Reading a minibinder interface, replacement by replacement

A lone tryptophan sits on a strand of our target, a winged helix-turn-helix transcriptional regulator from Gammaproteobacteria. Ahead of it in the chain come an N-terminal helix and a short loop containing a proline. The structures here, and every change in binding, come from computer assessment of modelled interfaces rather than from measurement.

Target sequence: MDPATVESALKRLHPAGVEWVSYTCKISGKTEAILLIGDDMASQLTESLPEVDDANGMKILAGLYSAELCECDVATLTRLPEEDVIRQLERFTVAGIVSHRKIHEMNYYRLSSETIRQRLSDVIDASE

Starting binder, 64 residues: SMTKAEEVKMLYAEIKGLLQQLEAIKADMKANGASSKTRFFYARLHDQAEMKLKRVRQLKAEMQ

Predicted complex (target, then binder):
């Protein structure tokens, strides 16, 4: 075993970019696989998506790729302050990037921008 | 006390073990999803392997 062989293996096994986490909705009881992206991937995506201007906003949108989530679950999964998550989701709603509906007195958000959905799909495909 | 050559051999053994763990955890996360706890554990193991590789390179440079 030599350093170049180890380095190649570690690059292939890098934890960066795209992770899937299991989430069980407290209201529906359904379990969903939720996409989480790291800071570097989020920043890279904001450079190619002019409608998303910060990395934390991109993390929020990634979390909505596969599921509808309430504000608090988005904050929990992304580890972002709930106040910031709410502000970003409101901004994205006005911009038409996300939409929401009320379920049991809570707002549930879904990703509605096909441009952003396709870009995330490309990232997911490249990470495999 | 351990020689540089002995430390390099030990580090490669430890790295091999870490790589095997990383492969197994990655396969499990791909098949079954990943908790935040598992994801952080994976990242920590990867960092440990990177640090050990850097140490190997340092020792080999000192040994010429």
């Amino acid at each position: 075993m030599d350093p170049a062989t180890v380095e190649s293996a570690l690059k292939r096994l890098h934890p960066a970019g795209v992770e899937w986490v299991s989430y069980t909705c407290k209201i529906s009881g359904k379990t969903e696989a939720i996409l989480l992206i790291g800071d570097d991937m989020a920043s890279q995506l904001t450079e190619s998506l002019p409608e998303v201007d910060d990395a934390n906003g991109m993390k929020i949108l990634a979390g909505l790729y596969s599921a509808e989530l309430c504000e608090c679950d988005v904050a929990t999964l992304t580890r972002l302050p709930e106040e910031d998550v709410i502000r970003q989701l409101e901004r994205f709603t006005v911009a038409g990037i996300v939409s929401h509906r009320k379920i049991h007195e809570m707002n549930y958000y879904r990703l509605s921008s096909e441009t952003i959905r396709q870009r995330l799909s490309d990232v997911i495909d490249a990470s495999e | 006390s351990m020689t540089k050559a002995e430390e390099v051999k030990m580090l490669y053994a430890e790295i091999k073990g870490l790589l095997q763990q990383l492969e197994a955890i990655k396969a499990d996360m791909k098949a079954n999803g990943a908790s935040s706890k598992t994801r952080f554990f994976y990242a920590r193991l990867h960092d440990q392997a990177e640090m050990k590789l850097k140490r190997v390179r340092q020792l080999k440079a000192e040994m010429q």

At the outset, the binder's first helix lays Tyr12, Ile15, Leu19 and Leu22 along the target's Val6, Ala9, Leu10 and Leu13. From its second helix, Tyr42 and His46 hydrogen-bond to the target's backbone. Each variant carries replacements in the binder and is compared with the current lead, the best design so far.

1. Does the L22V, M29Q, A43F variant enhance binding to the target? Result: No, it reduces predicted binding. In the starting binder, Leu22 rests on target Leu13, Ala43 rests on target Pro15, and Met29 has no lasting partner. Valine may fall short, or phenylalanine may crowd the proline, but the variant cannot be placed reliably, so both ideas are conjecture. The starting design remains the current lead.

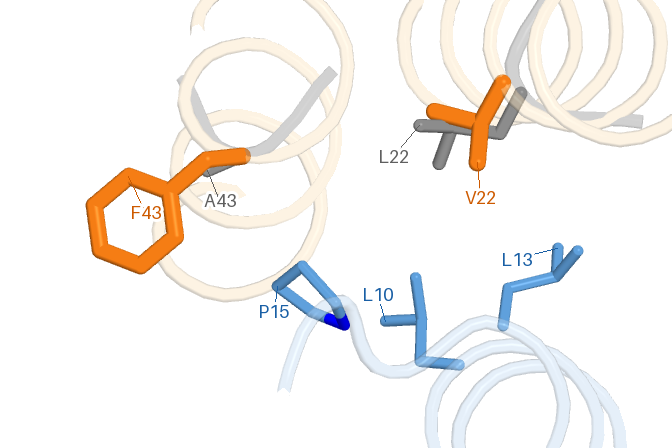
A43F and L22V are overlaid on the earlier pose near target Leu10, Leu13 and Pro15, with old side chains gray, new ones orange and target residues blue. Throughout, dashed lines are the polar contacts of just the one model drawn; the discussion ignores those that don't recur across predictions.

2. Do Y12F, K16R and M51R strengthen the binder's hold on the target? Result: Yes, predicted binding strengthens greatly. Binder Phe12 keeps tyrosine's contacts with target Met1, Asp2 and Val6 and adds target Pro3; losing the hydroxyl may suit this largely nonpolar patch. Binder Arg16 stays on target Met1, while Arg51 grazes target Ser22 and Ala33, which methionine did not engage. The binder also shifts, bringing its Lys37 onto target Val123 and Ala126 and its Arg39 into a hydrogen bond with the backbone of target Ala16. No single replacement can claim the gain, and all three carry forward.

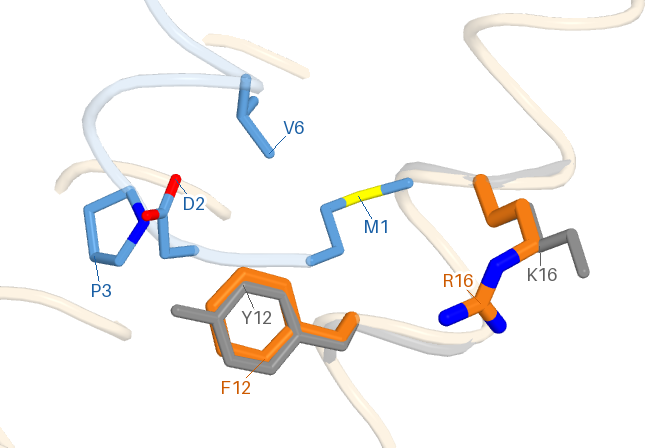
Y12F and K16R appear beside target Met1, Asp2, Pro3 and Val6, with the earlier binder overlaid on the variant's pose.

3. Compare the R16L, K37E variant with the current lead: which binds more tightly? Result: The current lead, by a wide predicted margin. Binder Leu16 still meets target Met1, but Glu37 gives up lysine's contacts with target Val123 and Ala126. The target's C-terminal end is acidic and may repel glutamate. As the pose moves, binder Arg39 lets go of target Ala16 and Met41, and binder Phe40 leaves target Val18.

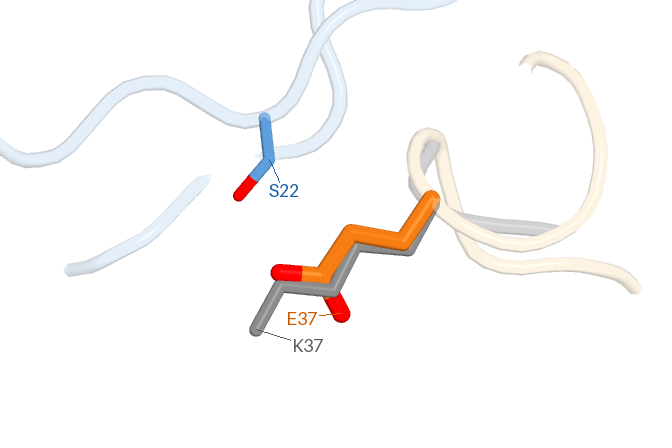
K37E is shown with target Ser22, the earlier binder overlaid on the variant's pose.

4. Is the K37L, R57I variant worse at binding than the current lead? Result: Yes, it is predicted to be far worse. Binder Leu37 loses target Val123 and Ala126, suggesting that a nonpolar side chain alone cannot stand in for lysine. Binder Ile57 only brushes target Pro3 and cannot keep arginine's salt bridge to target Glu7. The pose shifts too, and binder Arg39 loses contacts, including a salt bridge to target Asp40.

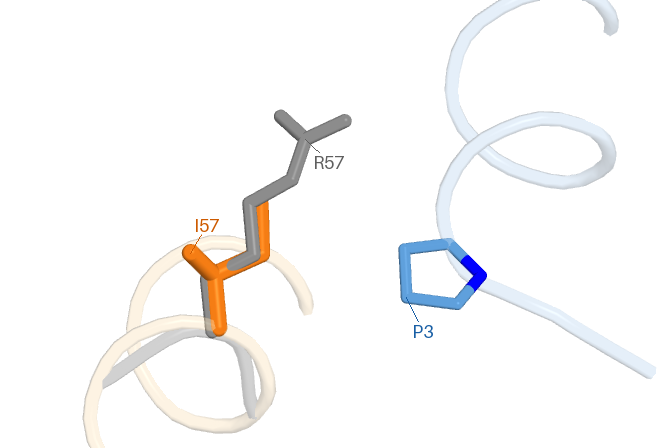
R57I is shown by target Pro3, the earlier binder overlaid on the variant's pose.

5. Does the I15M, R39F variant enhance binding? Result: No, it sharply reduces computed binding. Binder Met15 skims target Val6, where isoleucine sat firmly. Binder Phe39 lies against target Pro15 and Met41, but its ring can supply neither arginine's hydrogen bond to target Ala16 nor its salt bridge to target Asp40. Those polar losses plausibly contribute.

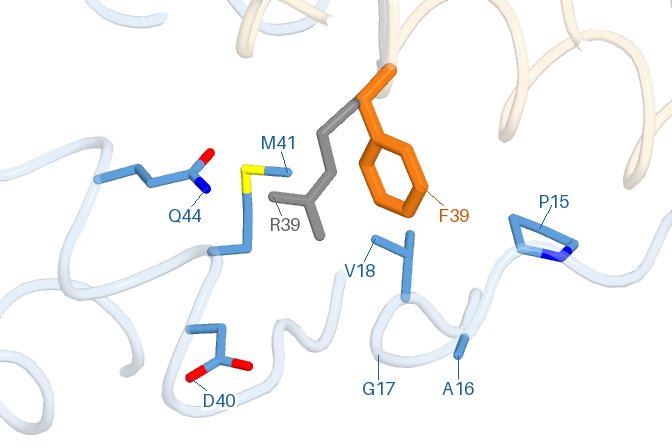
R39F is drawn with target Pro15, Ala16, Asp40 and Met41.

6. Do S36D and D47E strengthen the binder's hold? Result: No, modelled binding gets much weaker. Binder Ser36 touches target Met41 and hydrogen-bonds to target Gln44; Asp36 does neither. Binder Glu47 meets target Trp20, as aspartate did. Because the binder's Lys37 and Arg39 also lose contacts, one suspect is the new negative charge at position 36, near target Asp40 and Glu128.

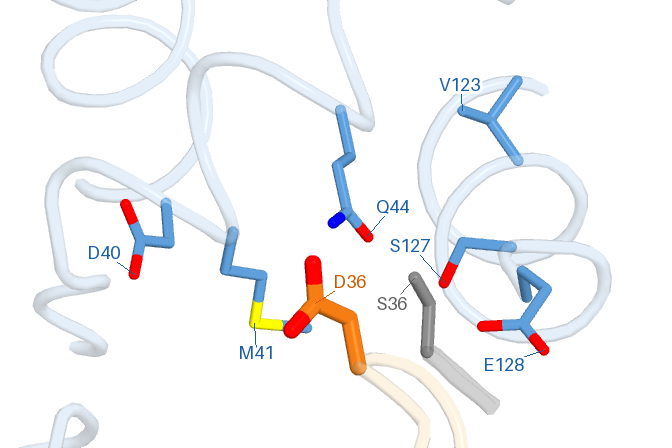
S36D is drawn with target Asp40, Met41, Gln44 and Glu128.

7. Compare the K37R, E50K variant with the current lead: which binds more tightly? Result: The variant is predicted to. Binder Arg37 keeps the positive charge and the contact with target Ala126, though not with target Val123. Binder position 50 trades contact with target Leu10 for a hydrogen bond from lysine to the backbone of target Trp20. That bond, or a more positive binder facing an acidic target, may explain the gain. Both replacements carry forward.

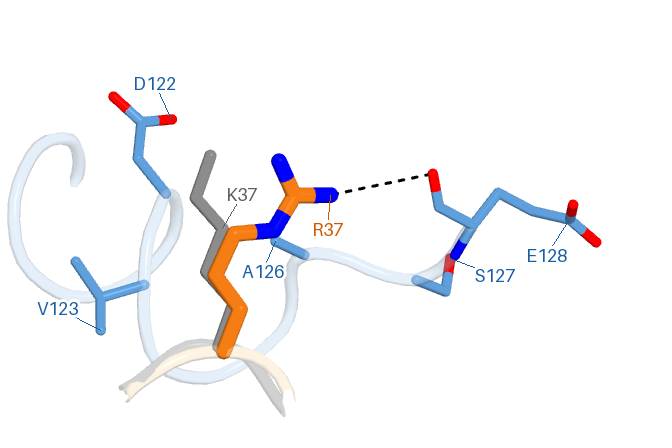
K37R appears near target Asp122, Val123, Ala126 and Glu128.

8. Is the K26D variant worse at binding than the current lead? Result: No, its predicted binding is about equivalent. Binder Lys26 hydrogen-bonds to the backbone of target Arg12. Aspartate instead leans on target Leu13, which binder Leu22 now leaves. The hydrogen bond seems dispensable or compensated for, but with no clear gain the current lead keeps Lys26.

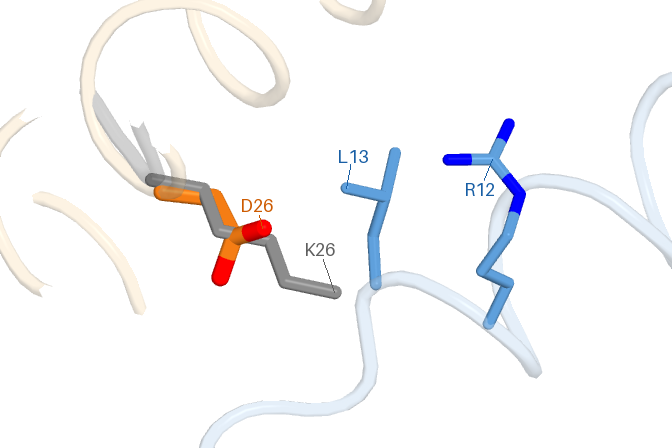
K26D is shown beside target Arg12 and Leu13.

9. Does the F12N, R44T variant enhance binding? Result: No, predicted binding falls steeply. Small, polar binder Asn12 just reaches target Met1, abandoning the patch that phenylalanine covered. Binder Thr44 loses arginine's contact with target Trp20 and its salt bridge to target Asp125. The pose moves, and the binder's Ser36, Arg37 and Arg39 shed contacts as well. Either replacement could be responsible.

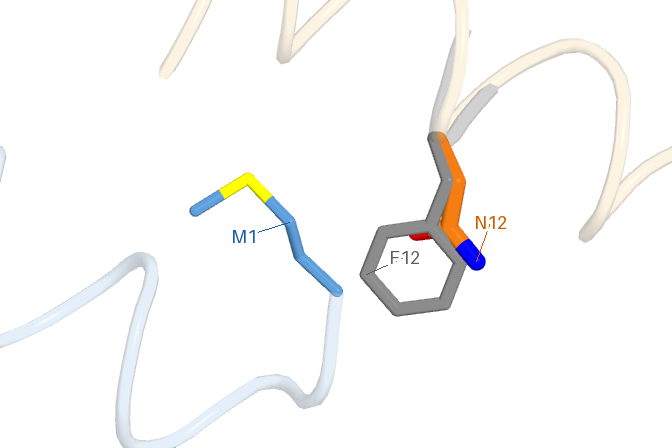
F12N is shown by target Met1, the earlier binder overlaid on the variant's pose.

10. Do I15L, R37Y and H46L strengthen the binder's hold? Result: No, binding is expected to be much weaker. In the current lead, Ile15 meets target Val6 and Arg37 meets target Ala126. Binder His46 nestles among target Leu10, Leu13, His14 and Pro15, hydrogen-bonding to the backbone of that Leu10. A leucine side chain cannot make this bond, and tyrosine removes a positive charge, but without a dependable model of the complex the cause stays open.

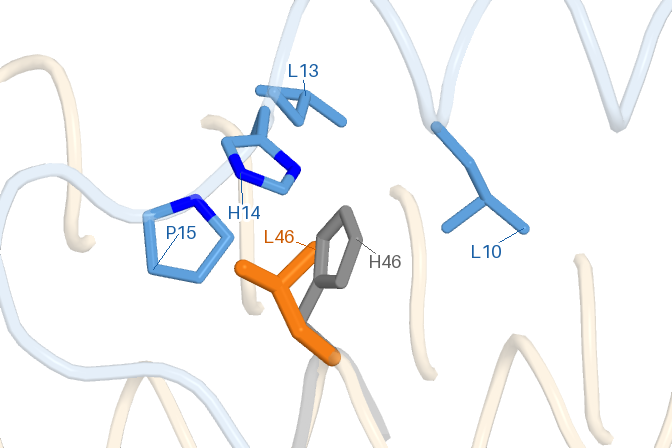
H46L is overlaid on the earlier pose among target Leu10, Leu13, His14 and Pro15.

11. Compare the D47F variant with the current lead: which binds more tightly? Result: The D47F variant, according to the prediction. Binder Asp47 touches only target Trp20, whereas Phe47 also reaches target Val21 and Ala33. An aromatic ring probably suits this nonpolar strand surface better than a carboxylate, which prefers water. Here the credit belongs to one replacement, and it carries forward.

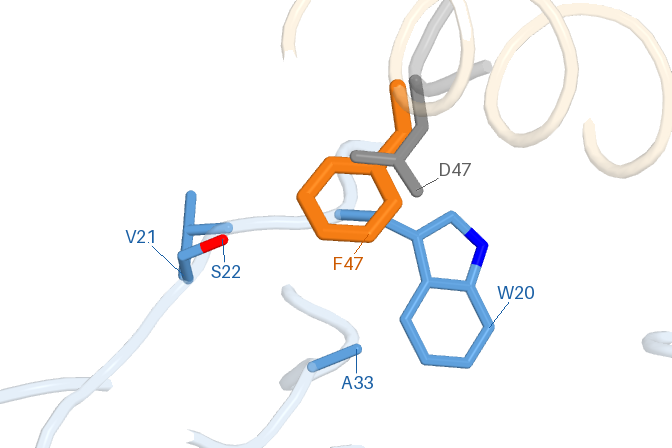
D47F is drawn with target Trp20, Val21, Ser22 and Ala33.

12. Is the F40N variant worse at binding than the current lead? Result: Yes, its computed binding is far worse. Binder Phe40 occupies a hydrophobic pocket formed by target Val18, Leu35, Ile37, Met41, Val123 and Ile124. Asparagine leaves most of these, though it hydrogen-bonds to target Trp20 and the backbone of target Ile124. Binder Arg39 also slips off target Met41. The new hydrogen bonds apparently cannot repay the lost nonpolar burial.

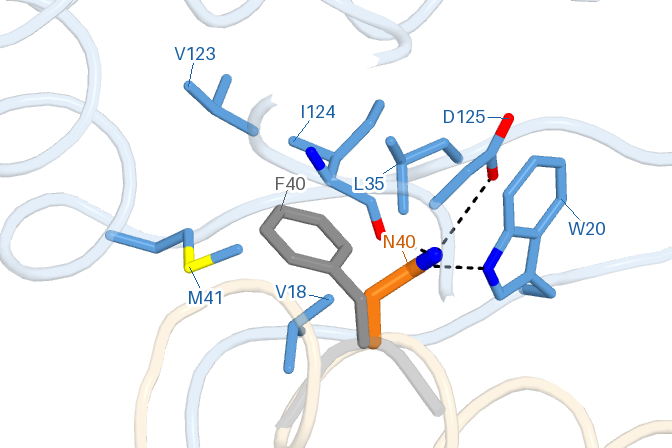
F40N appears among target Val18, Trp20, Leu35, Met41 and Ile124.

13. Does the H46N, K50I variant enhance binding? Result: No, it greatly reduces predicted binding. Binder Lys50 by now only grazes target Leu10 and Trp20, while binder His46 retains its backbone hydrogen bond and close fit. That makes the histidine the likelier loss, although the variant's placement is too uncertain to confirm it.

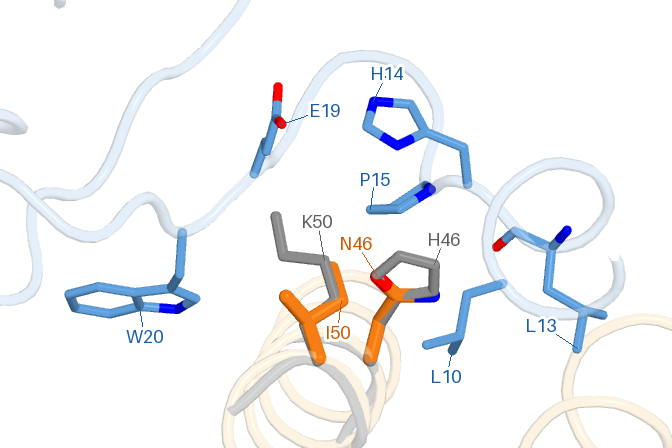
H46N and K50I are overlaid on the earlier pose near target Leu10, His14, Pro15 and Trp20.

14. Do F12V, H46N and K60S strengthen the binder's hold? Result: No, modelled binding gets far weaker. Each side chain shrinks. Binder Val12 keeps just a trace of contact with target Met1, binder Asn46 loses the hydrogen bond and retains only target Pro15, and binder Ser60 no longer reaches target Pro3. Binder Arg39 regains its salt bridge to target Asp40, but that seems too little to offset the thinner packing.

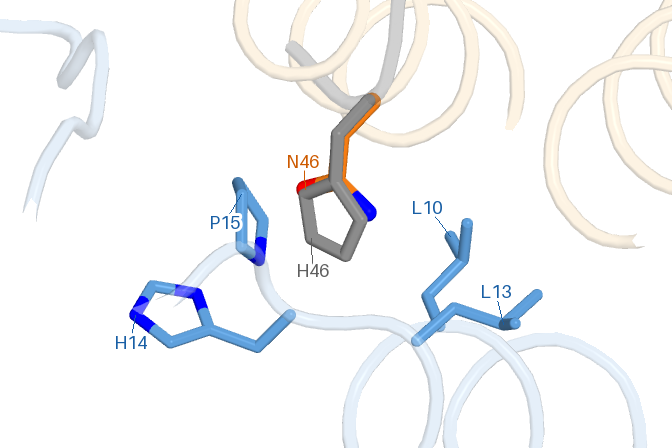
H46N is drawn with target Leu10, Leu13, His14 and Pro15.

15. Compare the F47E variant with the current lead: which binds more tightly? Result: The current lead does, and the predicted gap is large. Binder Glu47 stays on target Trp20 but loses target Val21 and Ala33. Both acidic residues tried here meet only the tryptophan, supporting the idea that this surface prefers a broad hydrophobic partner.

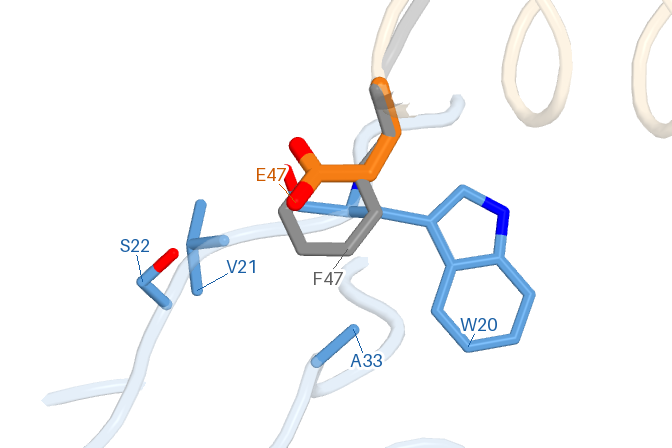
F47E is shown beside target Trp20, Val21, Ser22 and Ala33.

16. Is the L22A, E23D, S36M variant worse at binding than the current lead? Result: No, the two are predicted to be roughly equivalent. Binder Ala22 nearly loses target Leu13, while binder Asp23 preserves the salt bridge to target Arg12. Binder Met36 extends serine's contact with target Met41 to target Gln44 and Leu45. Gains and losses may cancel, or each may be small. The current lead stands.

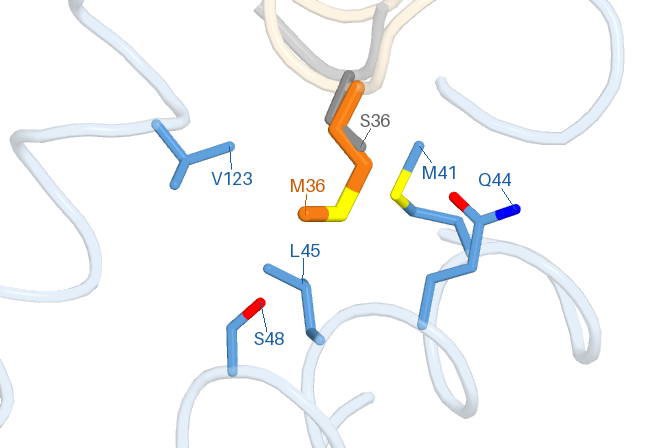
S36M appears beside target Met41, Gln44 and Leu45.

The best design overall comes from variant 11 and carries Y12F, K16R, K37R, D47F, E50K and M51R. Its interface is modelled with confidence, and it is predicted to bind far better than the start.

Final sequence: SMTKAEEVKMLFAEIRGLLQQLEAIKADMKANGASSRTRFFYARLHFQAKRKLKRVRQLKAEMQ

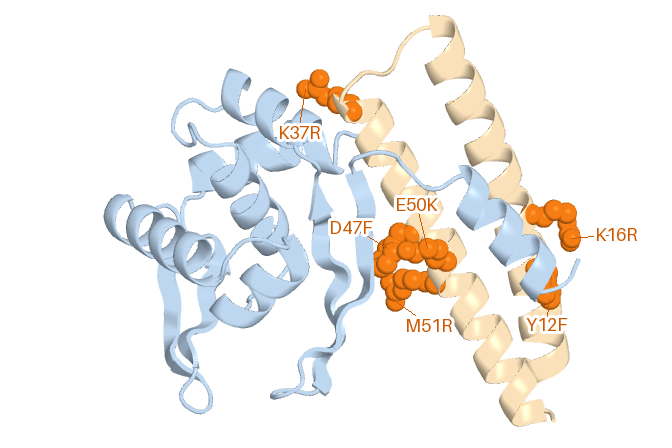
The whole final complex shows the target in pale blue and the binder in pale orange, with side chains that differ from the start as orange spheres.

What does this target want? The predictions favor large hydrophobic side chains at three places: binder Phe40 in the pocket around target Val18 and Ile124, binder Phe47 across target Trp20, Val21 and Ala33, and binder Phe12 on the target's N-terminus. Single replacements support the first two; the third rests on combined changes.

With that same caution, they favor binder His46 and Arg39 for hydrogen bonds to the target's backbone, a positive residue at binder position 37, and binder Arg44 and Arg57 opposite target Asp125 and Glu7. Binder positions 22, 23 and 26 look more forgiving, although L22V appears in a variant with weaker predicted binding. The predictions argue against trading the binder's interface phenylalanines for small or polar residues, replacing its His46, or putting acids at its positions 36, 37 and 47.